Researcher: The target is an OmpR family DNA-binding response regulator from Salinibacter ruber, possibly just one domain of it, with the sequence MNDTQARILLIEGNEVHARATRNCLEKWHDVVLSSSVEEALDRFVPSDFDLLIIDWRLPGESGLSFAHDLQEGLGGEDLPIMMQTSEDRAKYVREAVEAGVDDYVVKPVRCETLRERVALLLEPSPACPQIAL

The starting design is a 72-residue minibinder with the sequence PPETPESRRLNAEQKSYLEQITKAAVKKGLNMKEVLKQIAELKVQIEEAGYDEAKQKKIIASLKAYLGLVEQ

Predicted structure:
């Protein structure tokens, strides 16, 4: 029997969006919901999880701020981070990358796409090519 | 300057290439963090070009080049 199930922390302040995201993933993974960073940290530590899926806009601490905190050593610097957001402007994507976000997904996203991106973050990946800009 | 029909077509084409790059990177199993760094730089160029159709065409060439590298 293969053990491919991961434990995913999903931090999303909108209850409808949170349930939709969990529904896309819960057949394959153990998805734990929190409505804010503060709620999640009251109950869990980052090392309890294999992946963080976090919305940029949250009540209290933002997803970007929390990604930065994890990069600075809240015990989760090896935790892959997927940022979900409705924002696609370049300055926000750059800020997320600089905060240590591993994937940036613009809503709405199809369940199949979400599952593929999750699977990719759960596996080691080769370096990608770069282009001179 | 106001958006033109050609400018709208070029913006749609740029978005299509960005989507193709993302799909190709996922298919190749590439590190998405590194892909995002490249996409962010390309998006900066797209936003700086605005409605300048000559600049938009040059960006499409860059997007095509990067898609080709990712697909290798």
């Amino acid at each position: 029997m293969n053990d491919t199930q991961a434990r995913i922390l999903l931090i999303e302040g909108n209850e409808v969006h949170a349930r939709a995201t969990r529904n896309c993933l819960e057949k394959w993974h153990d998805v734990v919901l929190s409505s804010s960073v503060e709620e999640a940290l009251d109950r869990f530590v980052p090392s309890d999880f294999d992946l963080l899926i976090i919305d940029w806009r949250l009540p209290g601490e933002s997803g970007l701020s929390f990604a930065h905190d994890l990069q600075e050593g809240l015990g989760g610097e090896d935790l892959p981070i997927m940022m979900q957001t409705s924002e696609d402007r370049a300055k926000y994507v750059r800020e997320a990358v600089e905060a240590g976000v591993d994937d940036y997904v613009v809503k709405p996203v199809r369940c199949e796409t979400l599952r593929e991106r999750v699977a990719l973050l759960l596996e080691p990946s080769p370096a990608c090519p770069q282009i001179a800009l | 300057p106001p958006e033109t029909p050609e400018s709208r077509r070029l913006n749609a084409e740029q978005k299509s290439y960005l989507e193709q790059i993302t799909k190709a990177a996922v298919k190749k199993g590439l590190n998405m963090k590194e892909v995002l760094k490249q996409i962010a730089e390309l998006k900066v160029q797209i936003e700086e070009a605005g409605y300048d159709e000559a600049k938009q065409k040059k960006i499409i060439a860059s997007l095509k080049a990067y898609l080709g590298l990712v697909e290798q």

What is the site like?

Modeller: On the target it takes in a helix carrying A90, V93, R94 and V97, a loop and strand from G100 to Y104, a helix carrying E116, R117 and L120, and the tail from S125 to L133. The starting binder has no reliable placement on the target. All structures here, and all verdicts on whether binding rises, falls or holds, come from computation rather than measurement.

Researcher: The first mutant changes the binder from V to I at position 26, K to W at 33, L to F at 36 and E to D at 41. How does it fare?

Modeller: It underperforms the starting design in silico. Position 26 lies in the binder's first helix and the others in its second. Neither version docks convincingly, so contacts cannot explain the difference. The starting design remains the current lead.

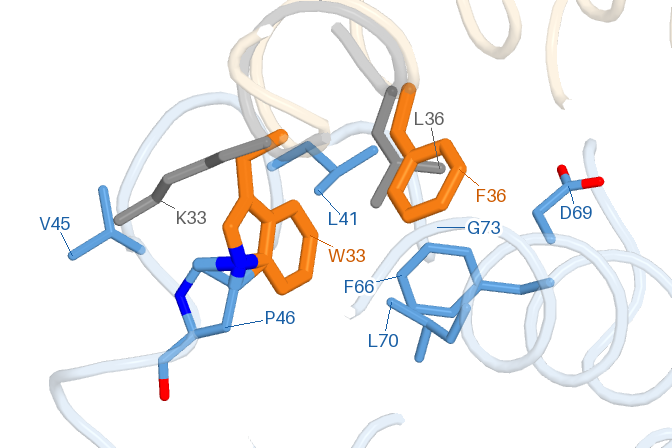
K to W at 33 and L to F at 36, with the old binder laid onto the new pose near target L41, V45, F66 and L70; close-ups show old side chains in gray, new ones in orange and target residues in blue. Each close-up shows one of several predicted models, with close polar atoms joined by dashes; the description keeps to bonds found in a majority of the models.

Researcher: What about L to R at position 69?

Modeller: Predicted binding is improved. The binder now has a credible pose, in which R69, in its third helix, grazes target Q130, I131 and A132. A long polar side chain may suit the edge of this tail better than leucine, though such light contact is only a partial explanation. This becomes the current lead.

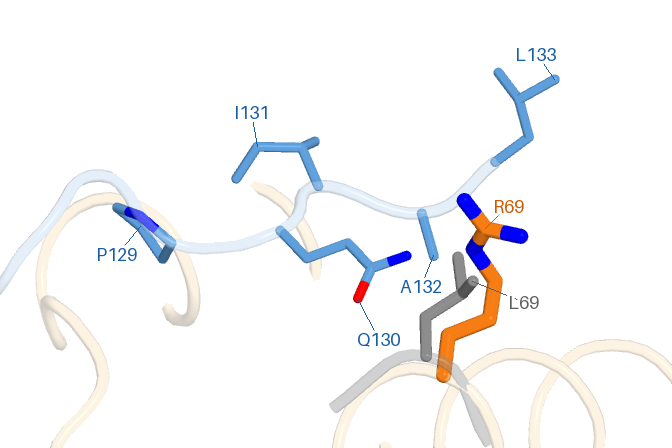
L to R at 69, beside target P129 to L133.

Researcher: And if that lead takes G to K at position 29 and A to E at 65?

Modeller: The modelled interface improves, and both are kept. In the loop after the binder's first helix, G29 only brushed target L120 and P126. K29 rests against L120 and E123 and forms a salt bridge with E123, using both its hydrocarbon stem and its charged tip. Position 65, in the third helix, makes no lasting contact either way. Lysine is the likelier contributor, but the two are not tested apart.

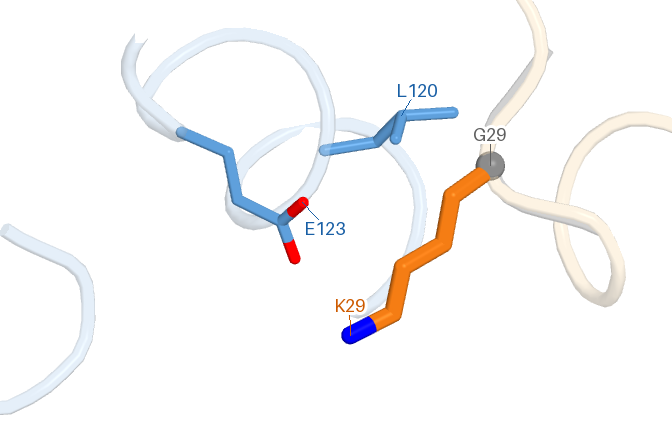
G to K at 29, with target L120 and E123.

Researcher: What does Q to Y at position 38 do?

Modeller: Predicted binding is essentially unchanged. Neither glutamine nor tyrosine at this second-helix position keeps in touch with the target, so the current lead stays as it is.

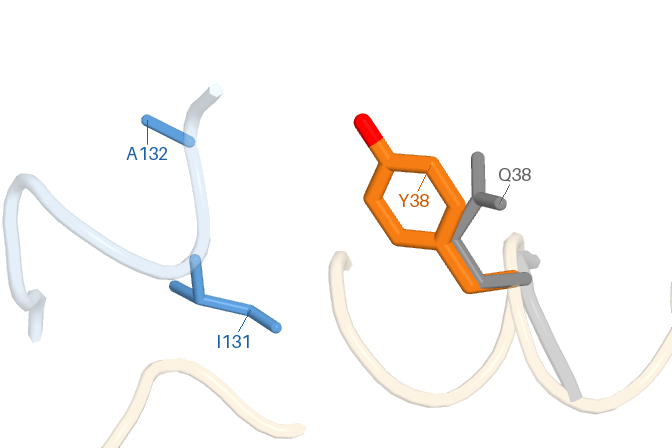
Q to Y at 38, near target I131 and A132.

Researcher: Suppose Q to Y at position 38 comes with Y to F at 66.

Modeller: That pair is predicted to strengthen binding, and both carry forward. Neither old residue held a contact. Now Y38 lies against target I131 and L133, F66 in the third helix meets I131, and binder V44 gains contact with target A90. Since the substitution at 38 was neutral alone, the gain appears to need F66, by itself or in partnership. Removing a hydroxyl may make a better hydrophobic seat for the target's tail.

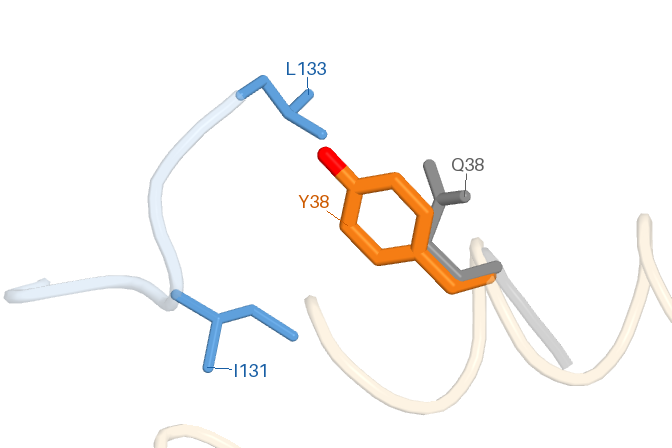
Q to Y at 38, with target I131 and L133.

Researcher: How about K to A at position 29 with K to Q at 37?

Modeller: Predicted binding is sharply reduced, and the pose is no longer reliable. Binder K29 had supplied the L120 contact and the E123 salt bridge, while K37 in the second helix lay against target V97. Alanine lacks the reach and both replacements lose a positive charge, but the blame cannot be divided. Neither is kept.

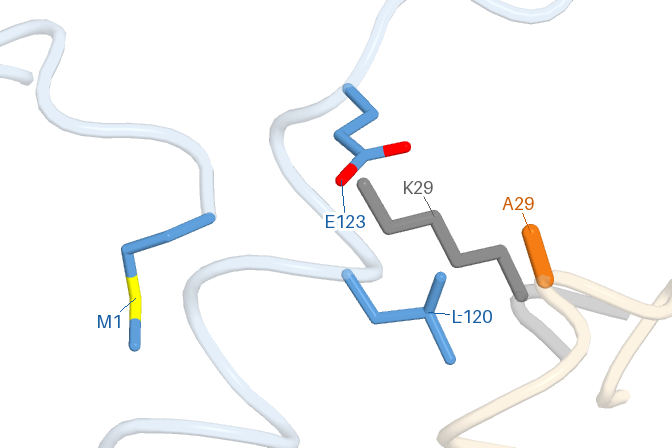
K to A at 29, with the mutant laid onto the earlier pose near target L120 and E123.

Researcher: What happens with Q to S at position 14 and K to Y at 43?

Modeller: This mutant outperforms the current lead in silico and replaces it. Position 14, in the first helix, stays clear of the target. In the second helix, K43 touched target A90 and V93 and hydrogen-bonded to the backbone of D88. Y43 retains all that and also packs against D88 and R89, while binder V44 picks up target R94. The ring's broader surface plausibly helps, although an indirect effect of S14 remains possible.

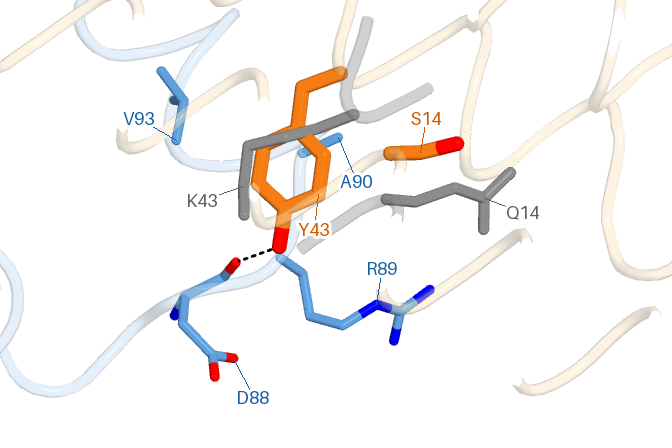
K to Y at 43, with target D88, R89, A90 and V93, in the mutant also carrying Q to S at 14.

Researcher: Now take L to F at position 30, E to G at 34, L to F at 42 and Y to M at 43.

Modeller: Together they are expected to help, and all enter the current lead. In the binder's loop, L30 touched only target C128, whereas F30 spreads across P126, A127, C128 and P129. In the second helix, F42 reaches target L133, where leucine had no stable contact.

The other two give something up. E34 rested on target A127, but G34 merely skims C128, and M43 keeps A90 and V93 while losing D88 and R89, hydrogen bond included. Elsewhere, binder V26 gains target R117, Y38 gains Q130 and E65 gains I131. Aromatic rings suit prolines and leucine, so fuller packing of the tail may outweigh the losses, but no single substitution can be credited.

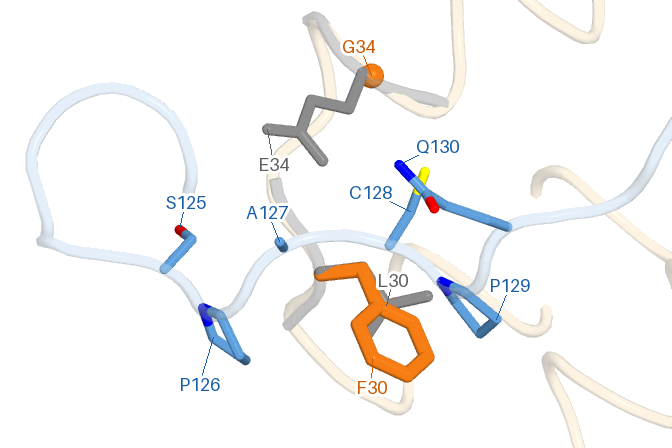
L to F at 30 and E to G at 34, along target S125 to Q130.

Researcher: What of L to I at position 36 and F to R at 42?

Modeller: The modelled interface deteriorates, so both are dropped. Binder L36, in the second helix, sits against target V93, V97, D103 and Y104. Isoleucine, which branches nearer the backbone, loses V93 and Y104 and picks up V101. R42 lets go of L133, a poor partner for a charged group. Contacts along the tail also shift, with gains at S125, Q130 and I131 but losses at P126 and C128. Either substitution could be responsible.

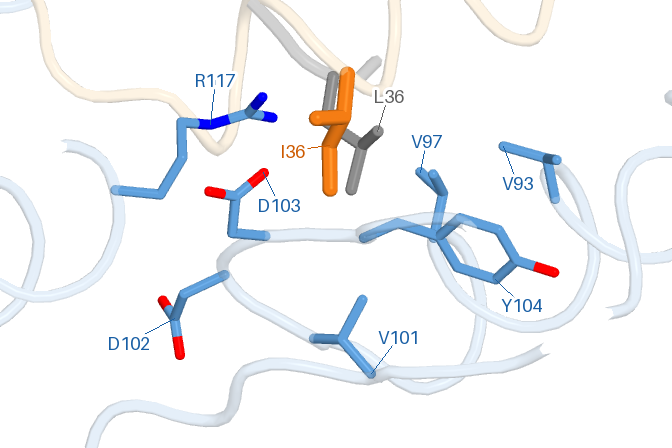
L to I at 36, among target V93, V97, V101, D103 and Y104.

Researcher: And F to L at position 30 with R to L at 69?

Modeller: Restoring those starting residues is predicted to weaken binding greatly, leaving no dependable pose. F30 had covered target P126 to P129, and in the current lead R69 packs against P129 and hydrogen-bonds to the Q130 backbone. Leucine offers neither a flat ring nor a side-chain hydrogen bond, so the hold on the tail probably suffers. The lead stands.

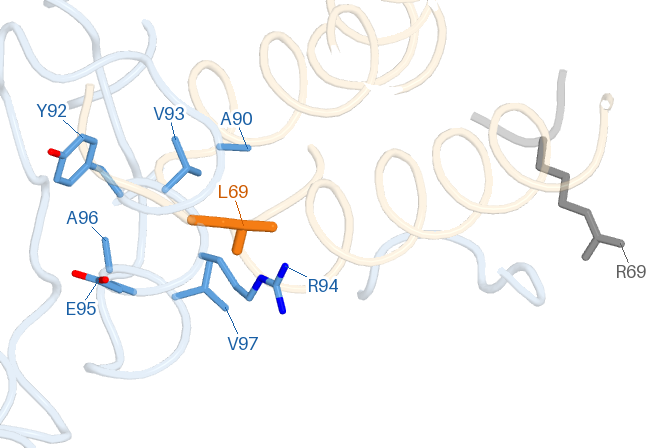
R to L at 69, with the mutant laid onto the earlier pose and target A90 and Y92 to V97 drawn.

Researcher: How do V to I at position 26 and N to D at 31 compare?

Modeller: They underperform the current lead in silico and are not adopted. I26 touches target E116, R117 and L120 just as valine does, and D31, in the binder's loop, keeps the main-chain hydrogen bond with target P126. Binder K29, F42 and F66 even gain contacts with the tail. The added bulk or negative charge might be a cost, but the contacts do not explain the result.

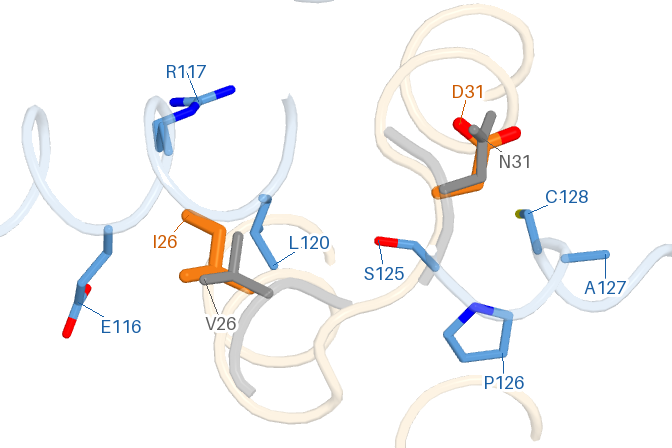
V to I at 26 and N to D at 31, near target E116, R117, L120 and P126.

Researcher: What about N to L at position 31 and K to P at 33?

Modeller: They are expected to hurt badly, and the binder no longer settles into a clear pose. N31 made that backbone bond to target P126. K33 packed against target G100 and D102, hydrogen-bonded to both backbones and formed a salt bridge with D102. Proline has no charge or backbone NH and restricts the chain, which makes it a natural suspect, though L31 may contribute. Both are discarded.

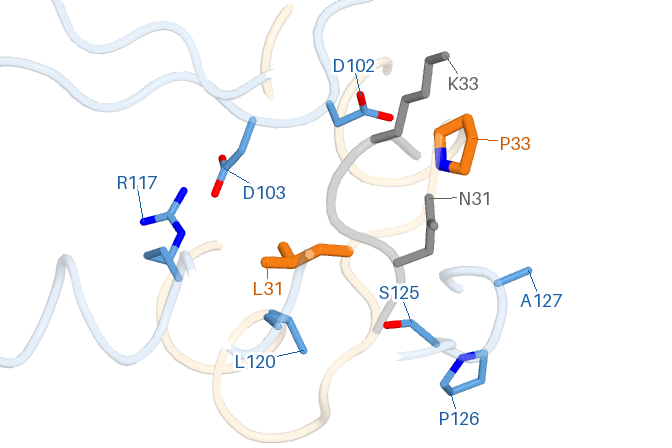
K to P at 33 and N to L at 31, with the mutant laid onto the earlier pose near target D102, D103 and P126.

Researcher: Consider M to T at position 43 with E to T at 47.

Modeller: Predicted binding is much reduced, so the current lead stays. M43 spans target A90 and V93, but threonine reaches only A90. Binder E47, further along the second helix, packs against A90 and hydrogen-bonds to its backbone, whereas T47 hardly makes contact. Both replacements may be too short.

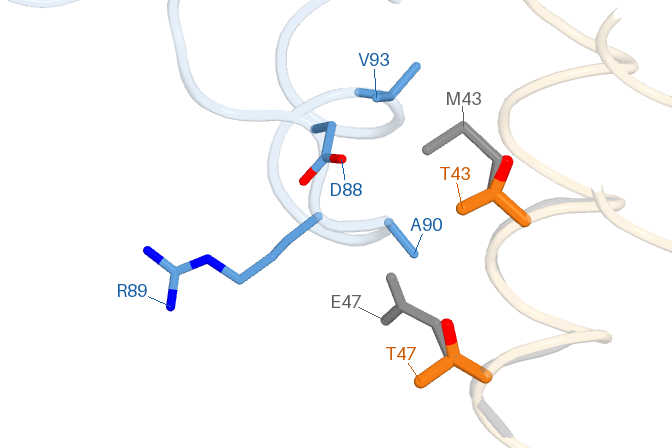
M to T at 43 and E to T at 47, beside target D88, R89, A90 and V93.

Researcher: And K to L at position 29 alone?

Modeller: It underperforms by a wide margin in silico, with no trustworthy pose, and is not kept. In the current lead K29 packs against target L120 without the earlier E123 salt bridge. Leucine might seem a good partner for L120, so lysine's length, flexibility or charge seems to matter beyond that contact.

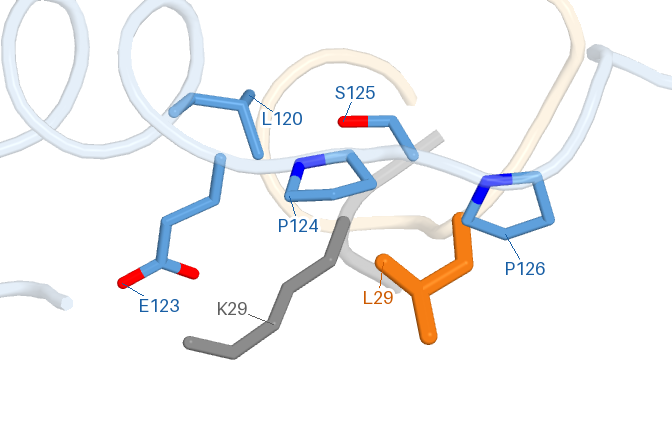
K to L at 29, with the mutant laid onto the earlier pose near target L120 and E123 to P126.

Researcher: What follows from Y to R at position 38 and F to V at 42?

Modeller: The pair is predicted to weaken binding and is set aside. Y38 lies along target C128, Q130, I131 and L133 and hydrogen-bonds to the I131 backbone. Arginine preserves that bond but loses C128 and Q130, while the smaller V42 scarcely reaches L133. Binder R69 and V70 also lose target P129, although N31 gains S125 and V70 gains C128. The tail seems to fit better against the rings.

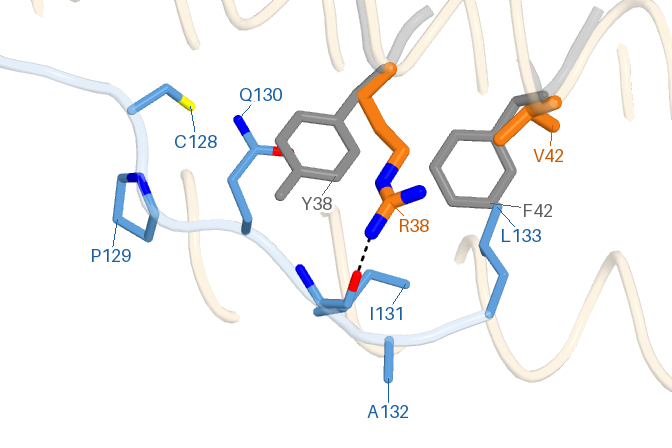
Y to R at 38 and F to V at 42, along target C128 to L133.

Researcher: How about M to L at position 43 and E to L at 47?

Modeller: The modelled interface deteriorates severely, and neither is kept. L43 still touches target A90 and V93, but L47 loses the backbone hydrogen bond and nearly all contact with A90. The threonine mutant lost that bond too, which points to E47, though position 43 changed both times.

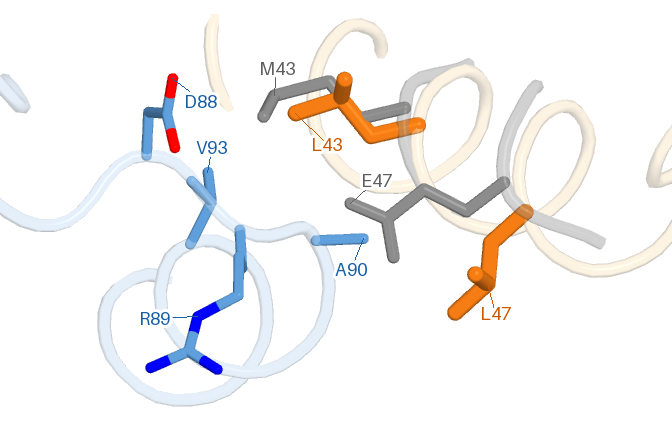
M to L at 43 and E to L at 47, beside target D88, R89, A90 and V93.

Researcher: Which design comes out best overall?

Modeller: The one that introduced F30, G34, F42 and M43, while retaining S14, K29, Y38, E65, F66 and R69. It far outperforms the start in silico and has a confidently predicted interface. Its sequence is PPETPESRRLNAESKSYLEQITKAAVKKKFNMKGVLKYIAEFMVQIEEAGYDEAKQKKIIASLKEFLGRVEQ

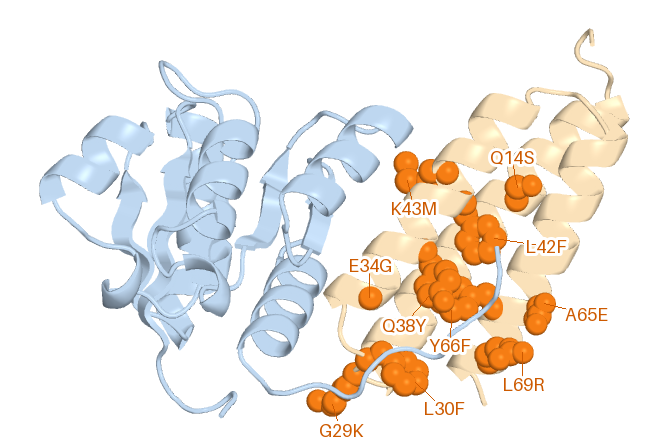
The final complex, with the target in pale blue, the binder in pale orange and side chains that differ from the start as orange spheres.

Researcher: So what does this target want from a binder?

Modeller: The predictions favor aromatic side chains along the target's tail: binder F30 against P126 to P129, Y38 and F42 against L133, and Y38 and F66 against I131, with R69 bonding to the Q130 backbone. Across the target's body, they favor L36 against V93, V97 and Y104, a long side chain such as methionine at 43 against A90 and V93, and V26 and K29 beside L120. The modelled polar anchors are binder K33 at D102, N31 at P126 and E47 at A90.

They disfavor leucine at 29 and combinations that remove the rings, shorten 43 and 47, put proline at 33, or replace E47 or R69 with leucine. Most substitutions came in groups, so the evidence supports this overall pattern more firmly than any one position.